The target is a Glyoxalase/Bleomycin resistance protein/Dioxygenase superfamily protein.

Target sequence: MTPAWLLFDLMGAPDLIAIDHDTYHAEHVGRTADGRQFFLTTPFEPAAKGPGNEFVALFLFDQSGRLLEAKIDEFGPRAQMDRDHRQSRYEARLRELGQVTFTRIEVAPFAVERFGTTFGLIPRPGDEEDDPWWVELRPGNYMAFTEPWDSGRYDT

Starting minibinder sequence: SEPMDFYILEQKFKRIDGIIYRIVNMIVRVGDRKYQVEVTLPAENANGPALNRAARREVEKLQ

Here is the predicted structure of the unmutated complex.
Amino acid sequence: MTPAWLLFDLMGAPDLIAIDHDTYHAEHVGRTADGRQFFLTTPFEPAAKGPGNEFVALFLFDQSGRLLEAKIDEFGPRAQMDRDHRQSRYEARLRELGQVTFTRIEVAPFAVERFGTTFGLIPRPGDEEDDPWWVELRPGNYMAFTEPWDSGRYDT
Amino acid sequence: SEPMDFYILEQKFKRIDGIIYRIVNMIVRVGDRKYQVEVTLPAENANGPALNRAARREVEKLQ
């Protein structure tokens, strides 16, 4: 049974969001050999109020776009981060997928709590009735999506 | 030519005459100083480089 808040929020929120493969923030999206979808990315908490925090996140989805698993590594503030270690972990997460095809994915919004932080593709209603719904990639807000939800496009 | 770091604090989207605009509240770090600026671009043109250029221009107005 779907929670009541999910049913209410879905009146304008998308069922699926398309993300086209590109050479920027969507460099590592695609499908595994066994039909799962994946998104490997580097979320971060900004060094605005505190020192910040850098992550590597691998999100795995089933064929229909529902989240199966989130594998997230934490690296601390950018100023003290071991960049080679983070790169090594990023590459390891990519390798553990085995054979992949980098291609468009279509996935549902989701939220996962780790390290005191909310990770995911989180729908937001507009401030006013005429304003569009949108979805933000948290933390870091480095990808944002609006209608049409199947365009594959994102704003940064 | 000091290096700048750009951080999005908040964002929202507004529809005006059928066009979706992205409105982004950003922190820009320049050395030890922080500036908070707001940048508005059409969503179709609001990629990272465009946002950073617009934010840089806003910071330059404050200096």
């Amino acid at each position: 049974m779907t929670p009541a808040w999910l049913l209410f929020d879905l009146m304008g929120a998308p069922d699926l969001i398309a993300i086209d493969h590109d050479t920027y923030h969507a460099e590592h999206v695609g499908r595994t050999a066994d039909g799962r979808q994946f998104f490997l990315t580097t979320p971060f908490e900004p060094a605005a109020k505190g020192p910040g925090n850098e992550f590597v996140a691998l999100f795995l989805f089933d064929q229909s776009g529902r989240l199966l698993e989130a594998k997230i590594d934490e690296f601390g503030p950018r100023a003290q981060m071991d960049r080679d270690h983070r790169q090594s972990r990023y590459e390891a997460r990519l390798r553990e997928l085995g054979q992949v095809t980098f291609t468009r994915i279509e996935v549902a919004p989701f939220a996962v709590e780790r390290f005191g932080t909310t990770f995911g593709l989180i729908p937001r209603p507009g401030d006013e009735e005429d304003d569009p719904w949108w979805v933000e990639l948290r933390p870091g807000n480095y990808m944002a999506f609006t209608e049409p939800w199947d365009s594959g496009r994102y704003d940064t | 030519s000091e290096p700048m770091d750009f951080y999005i604090l908040e964002q929202k989207f507004k529809r005006i005459d059928g066009i979706i605009y992205r409105i982004v509240n950003m922190i820009v770090r320049v050395g030890d100083r922080k500036y908070q600026v707001e940048v508005t671009l059409p969503a179709e043109n609001a990629n990272g480089p465009a946002l950073n250029r617009a934010a840089r221009r806003e910071v330059e107005k404050l200096q």

All structures and binding effects here are computed estimates, untested by experiment.

## Variant 1: positions 15, 22 and 43

Does swapping the binder's R to L at position 15, R to M at position 22 and A to E at position 43 compromise binding?

Prediction: Yes, binding is compromised. Two strand arginines become hydrophobic, and a loop gains a negative charge. Neither this variant nor the starting design docks reliably, so contacts can't explain the loss. The start remains the best design so far.

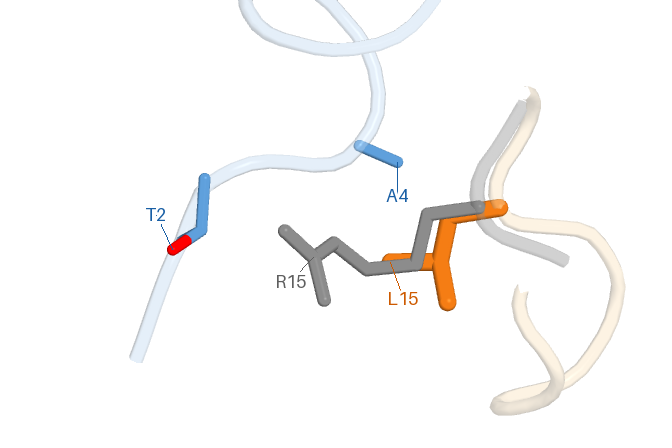
R to L at position 15, with the old binder overlaid on the new pose, the old side chain gray, the new one orange, and target T2 and A4 blue. Each close-up shows one of several predicted models, with close polar atoms joined by dashes; the text counts only contacts that most of the models share.

## Variant 2: positions 20, 22 and 34

Does the binder gain or lose affinity with I to N at position 20, R to T at position 22 and K to W at position 34?

Prediction: It loses affinity. The second strand takes two small polar residues and the third a bulky aromatic. With its placement uncertain, the cause is unclear, and the swaps are dropped.

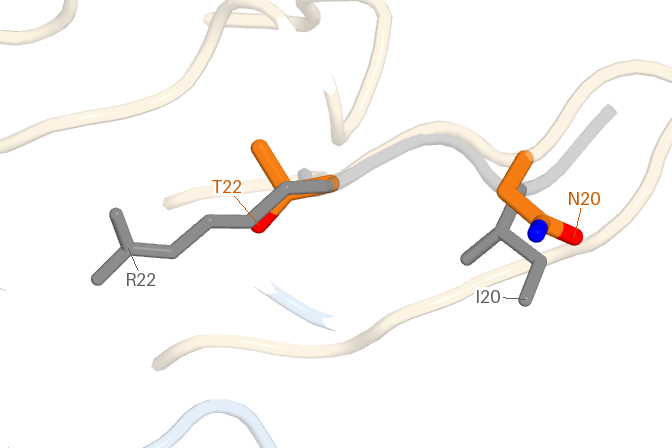
R to T at position 22 and I to N at position 20, with the old binder overlaid on the new pose and no target residue nearby.

## Variant 3: positions 7, 15 and 34

Would Y to W at position 7, R to Y at position 15 and K to Q at position 34 mature affinity?

Prediction: No, affinity stays about flat. Enlarging one aromatic and removing two positive charges from the strands still yields no dependable binding mode. The starting design stays.

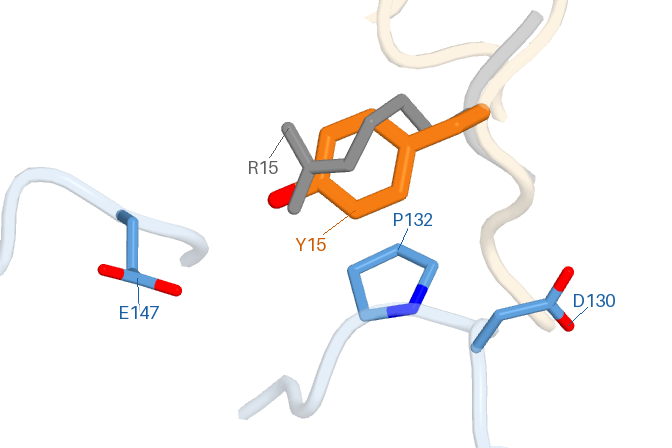
R to Y at position 15, with target D130, P132 and E147.

## Variant 4: positions 9, 12 and 15

How does the binder fare with L to W at position 9, K to Y at position 12 and R to K at position 15?

Prediction: It fares worse than the start. The first strand gains two aromatics and keeps its charge at position 15. The model is too uncertain to say which swap hurts, and none is kept.

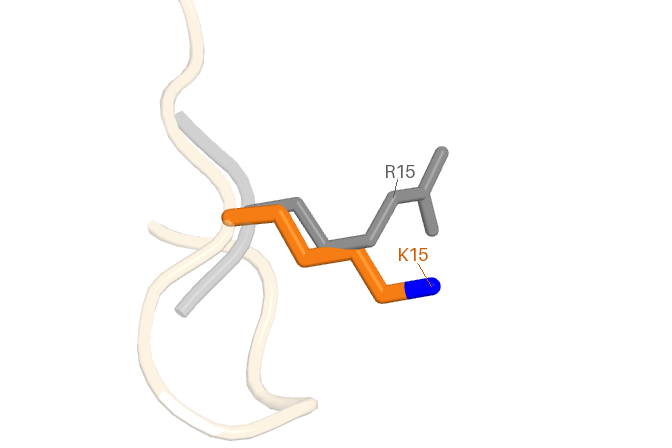
R to K at position 15, with the old binder overlaid on the new pose and no target residue in range.

## Variant 5: position 24

Would you keep or drop V to P at position 24?

Prediction: Drop it; binding suffers. There are no trustworthy contacts to compare. Valine suits a strand, whereas proline restricts the backbone and lacks an amide hydrogen, so the swap may disturb the binder's second strand.

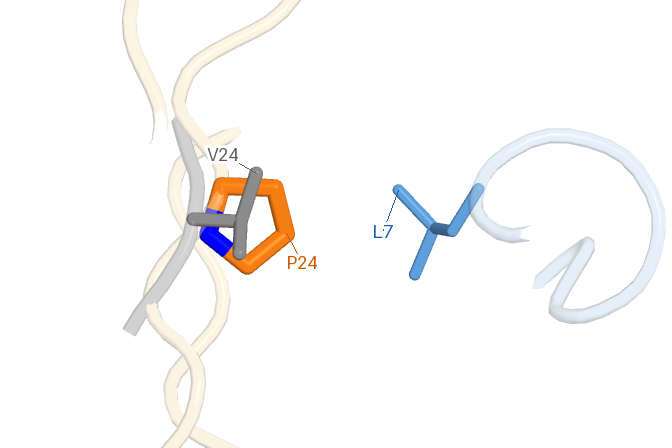
V to P at position 24 near target L7, with the old binder overlaid on the new pose.

## Variant 6: positions 13, 14 and 34

Do F to D at position 13, K to E at position 14 and K to V at position 34 compromise binding?

Prediction: Yes, binding weakens. Adjacent acids replace an aromatic and a lysine on the first strand, and the third strand also loses a lysine. Without a settled pose, no particular contact can be blamed. The starting design carries on.

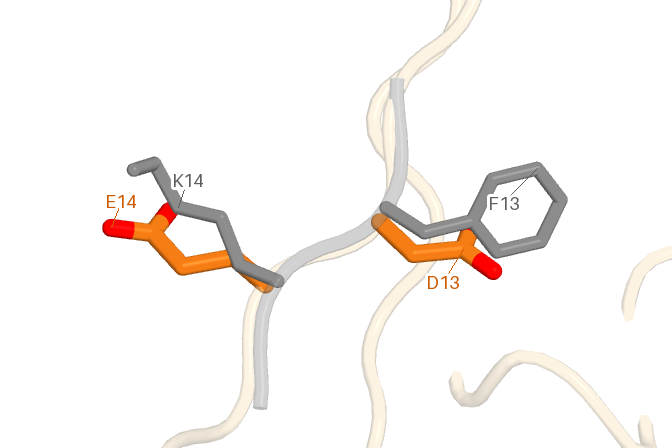
F to D at position 13 and K to E at position 14, with the old binder overlaid on the new pose and no target residue nearby.

## Variant 7: positions 12, 44 and 51

Is affinity gained or lost with K to T at position 12, E to Y at position 44 and L to E at position 51?

Prediction: Affinity is lost. The swaps fall in the first strand, a loop and the helix, respectively. Docking remains too doubtful to explain the result, and all three are left behind.

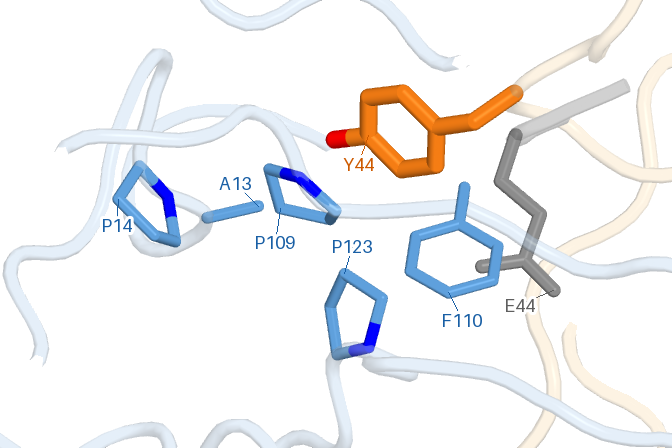
E to Y at position 44 near target A13, P14, P109, F110 and P123, with the old binder overlaid on the new pose.

## Variant 8: positions 11, 22 and 27

Would Q to D at position 11, R to L at position 22 and I to Q at position 27 count as affinity-maturing?

Prediction: No, they erode affinity. The first two strands become more negative overall and trade one hydrophobic site for another. No reliable interface shows why this hurts, and the start stays in place.

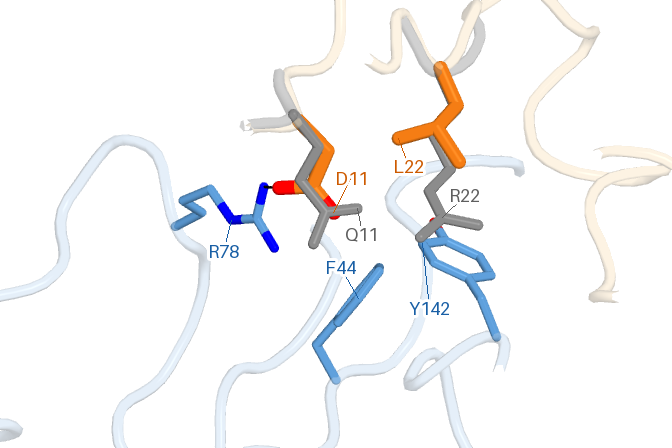
Q to D at position 11 and R to L at position 22, with target F44, R78 and Y142 and the old binder overlaid on the new pose.

## Variant 9: positions 12, 34 and 49

How does a variant with K to Y at position 12, K to Y at position 34 and P to I at position 49 fare?

Prediction: About as well as the start. Tyrosines replace two strand lysines and the helix loses a proline, but the binder's placement is still unresolved. Nothing is carried forward.

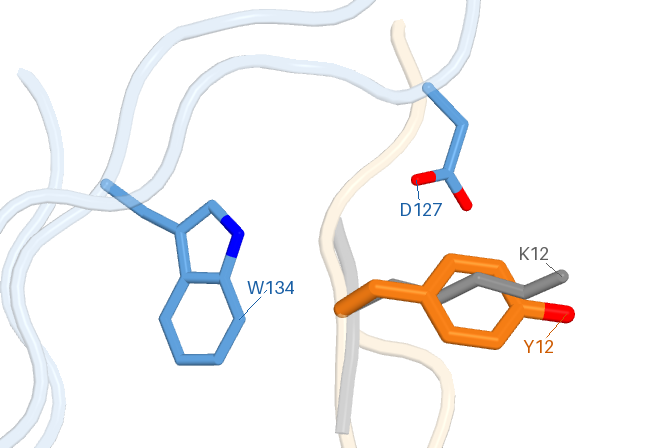
K to Y at position 12, with target D127 and W134.

## Variant 10: positions 20, 27 and 48

Would you keep or drop I to H at position 20, I to L at position 27 and G to E at position 48?

Prediction: Keep them; binding improves greatly. The model now places the binder with confidence. On its second strand, H20 rests against target P132 and L27 against target A48. In the helix, E48 hydrogen-bonds to target Y24 and makes a backbone hydrogen bond to target T156.

Glutamate can accept a hydrogen bond from a tyrosine hydroxyl and generally supports a helix better than glycine, while leucine suits alanine's nonpolar surface. Any of this may help, but the swaps arrive together and share the credit. This becomes the best design so far.

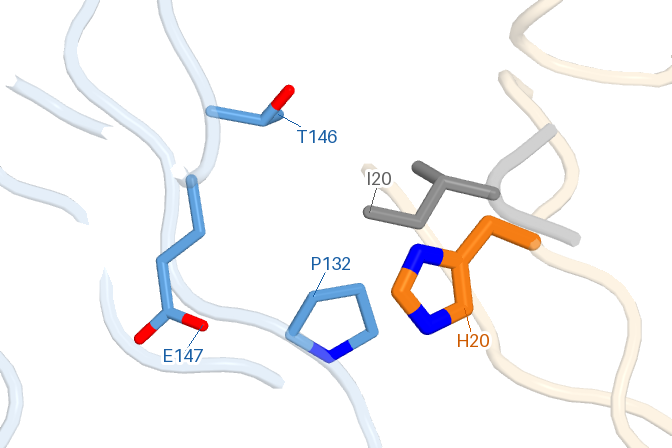
I to H at position 20, with target P132, T146 and E147.

## Variant 11: position 29

Does R to V at position 29 compromise binding?

Prediction: It doesn't; it strengthens it. On the binder's second strand, R29 only grazes target A47, and V29 makes no lasting contact. Elsewhere, binder L9 gains packing against target A48, while binder K34 loses its hydrogen bond to that residue's backbone. The benefit may be indirect, perhaps a small shift in how the sheet meets this target loop. V29 is carried forward.

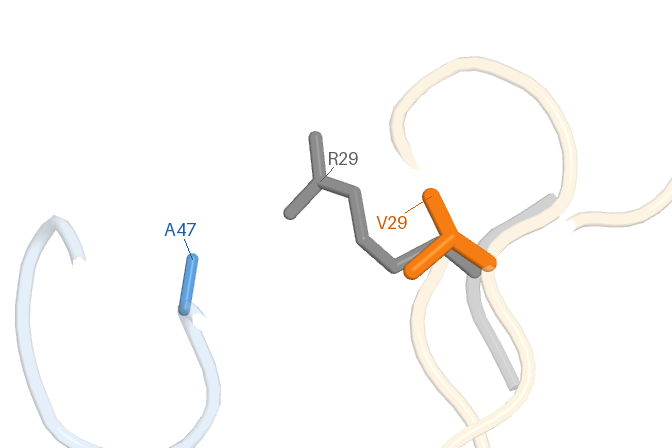
R to V at position 29, with target A47.

## Variant 12: position 43

Does A to L at position 43 gain or lose affinity compared with the best design so far?

Prediction: It loses a great deal of affinity. In a binder loop, A43 has no consistent target contact, and L43 merely brushes target T146 and D155. Such light contact doesn't explain so large a loss. The design keeps its alanine.

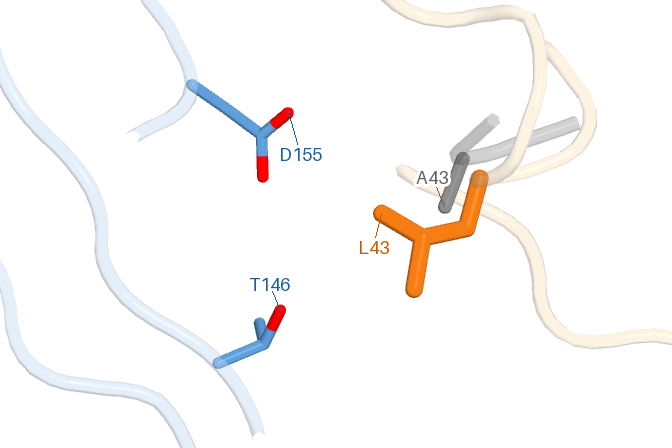
A to L at position 43, with target T146 and D155.

## Variant 13: positions 20, 29 and 43

Would H to I at position 20, V to E at position 29 and A to L at position 43 mature affinity?

Prediction: Yes, together they mature affinity. Binder I20 lies against target P132, as histidine did. Where valine and alanine had no stable contacts, E29 skims target A47 and L43 skims target T146 and D155. Binder R15 also gains a hydrogen bond to the backbone of target D130.

Isoleucine may suit the nonpolar proline ring, though its effect isn't isolated. L43 is strongly unfavorable alone, so its companions either outweigh that cost or change it. All three swaps join the best design so far.

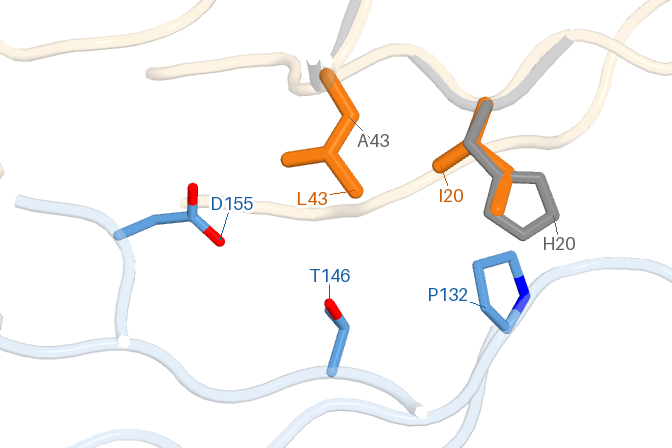
H to I at position 20 and A to L at position 43, with target P132, T146 and D155.

## Variant 14: position 12

How does K to R at position 12 fare against the best design so far?

Prediction: It fares about equally. From the first strand, either residue forms a salt bridge with target D127 and leans on target W134. A long side chain with a positive tip seems to serve in both cases. K12 stays.

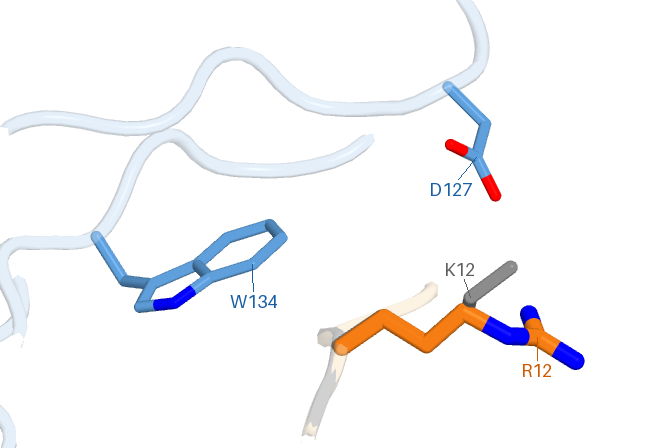
K to R at position 12, with target D127 and W134.

## Variant 15: positions 8, 10 and 13

Would you keep or drop I to H at position 8, E to W at position 10 and F to L at position 13?

Prediction: Drop them; binding suffers badly. On the first strand, H8 preserves isoleucine's packing against target N141. Replacing E10 removes a close approach to the similarly charged target E136, but also a salt bridge with target R138, and W10 only grazes target R138 and N141. L13 retains phenylalanine's contacts with target P132 and W134 but not T146.

Binder Q11 also loses its hydrogen bond to target E136, and binder E48 its backbone hydrogen bond to target T156. The lost charge pair and reduced packing are plausible causes, but can't be separated.

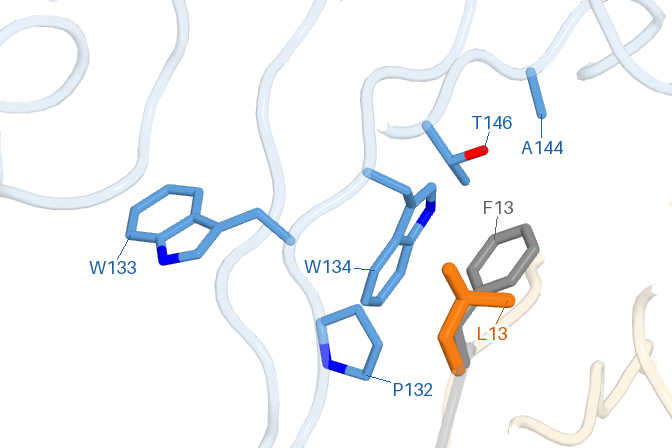
F to L at position 13, with target P132, W133, W134, A144 and T146.

## Variant 16: positions 9, 27 and 51

Do L to V at position 9, L to P at position 27 and L to H at position 51 compromise binding?

Prediction: Yes, severely. Beforehand, binder L9 sits against target P46 and A48 and makes a backbone hydrogen bond to target N141. Binder L27 also meets target A48, and L51 in the helix brushes target T156. Afterward, the binder no longer docks reliably. A shorter side chain at position 9 and a proline in the second strand could undo this packing, though H51 may contribute too. The leucines stay.

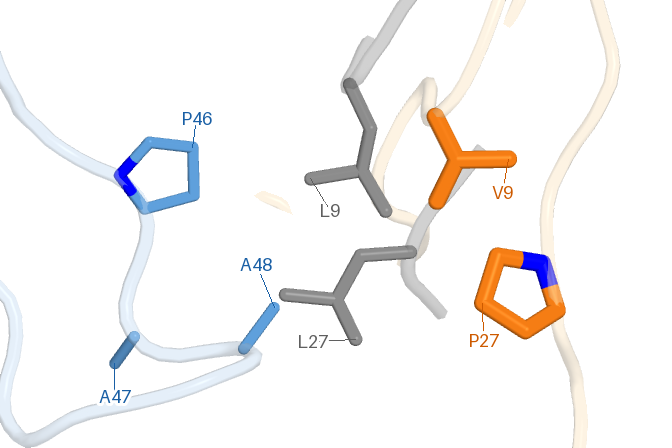
L to V at position 9 and L to P at position 27, with target P46, A47 and A48.

## Variant 17: position 27

Does the binder gain or lose affinity with L to E at position 27?

Prediction: It loses affinity sharply. E27 still packs against target A48 and adds a hydrogen bond to its backbone, while binder E48 loses its backbone hydrogen bond to target T156. The new bond probably can't repay the cost of drawing a charge out of water and against a nonpolar loop. L27 stays.

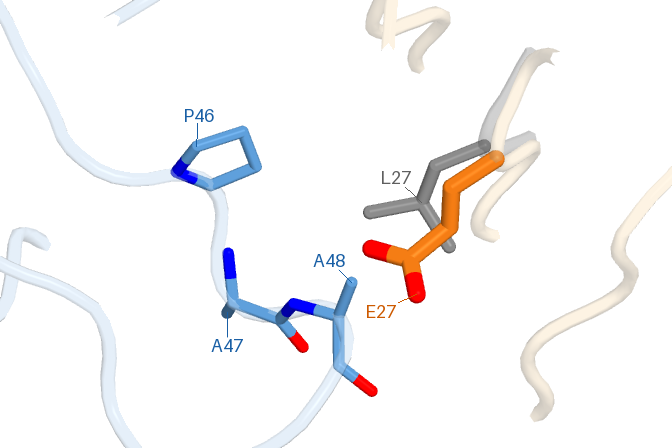
L to E at position 27, with target P46, A47 and A48.

## What this target wants

The overall best is variant 13, predicted to bind far better than the start. It carries I to L at position 27, R to E at position 29, A to L at position 43 and G to E at position 48.

Final sequence: SEPMDFYILEQKFKRIDGIIYRIVNMLVEVGDRKYQVEVTLPLENANEPALNRAARREVEKLQ

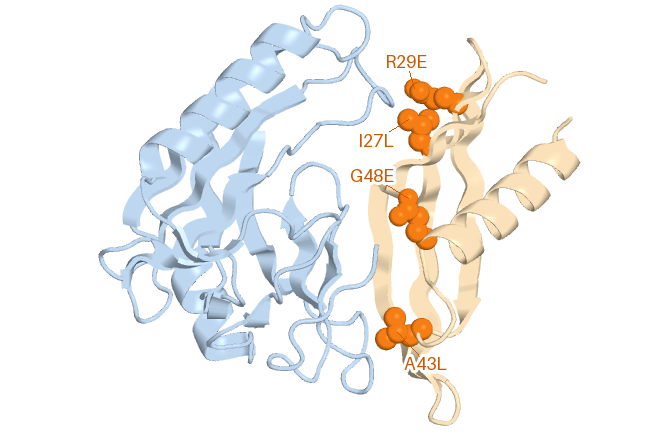
The final complex, with the target pale blue, the binder pale orange and side chains that differ from the start as orange spheres.

The predictions favor an interface carried largely by the binder's first strand. Aromatic and aliphatic side chains supply packing: Y7 against target F44 and P46, with a hydrogen bond to target R78; L9 against target P46 and A48; and F13 against target P132, W134 and T146. Positive side chains face the target's acidic loop, with K12 (arginine also serves), K14 and R15 along target D127, D130 and D131. Binder E10 pairs with target R138, and Q11 hydrogen-bonds to target E136 and N141.

Beyond that strand, the favored design has hydrophobic I20 and L27 against target P132 and A48, respectively, and the helix's E48 hydrogen-bonded to target Y24 and T156. Most of these roles come from modeled contacts rather than single swaps.

The predictions argue against glutamate at position 27, proline in the strands, and giving up E10 and F13 in a combined swap. Positions 29 and 43 affect predicted binding despite scant contact, so swaps there are best judged alongside the rest of the sequence.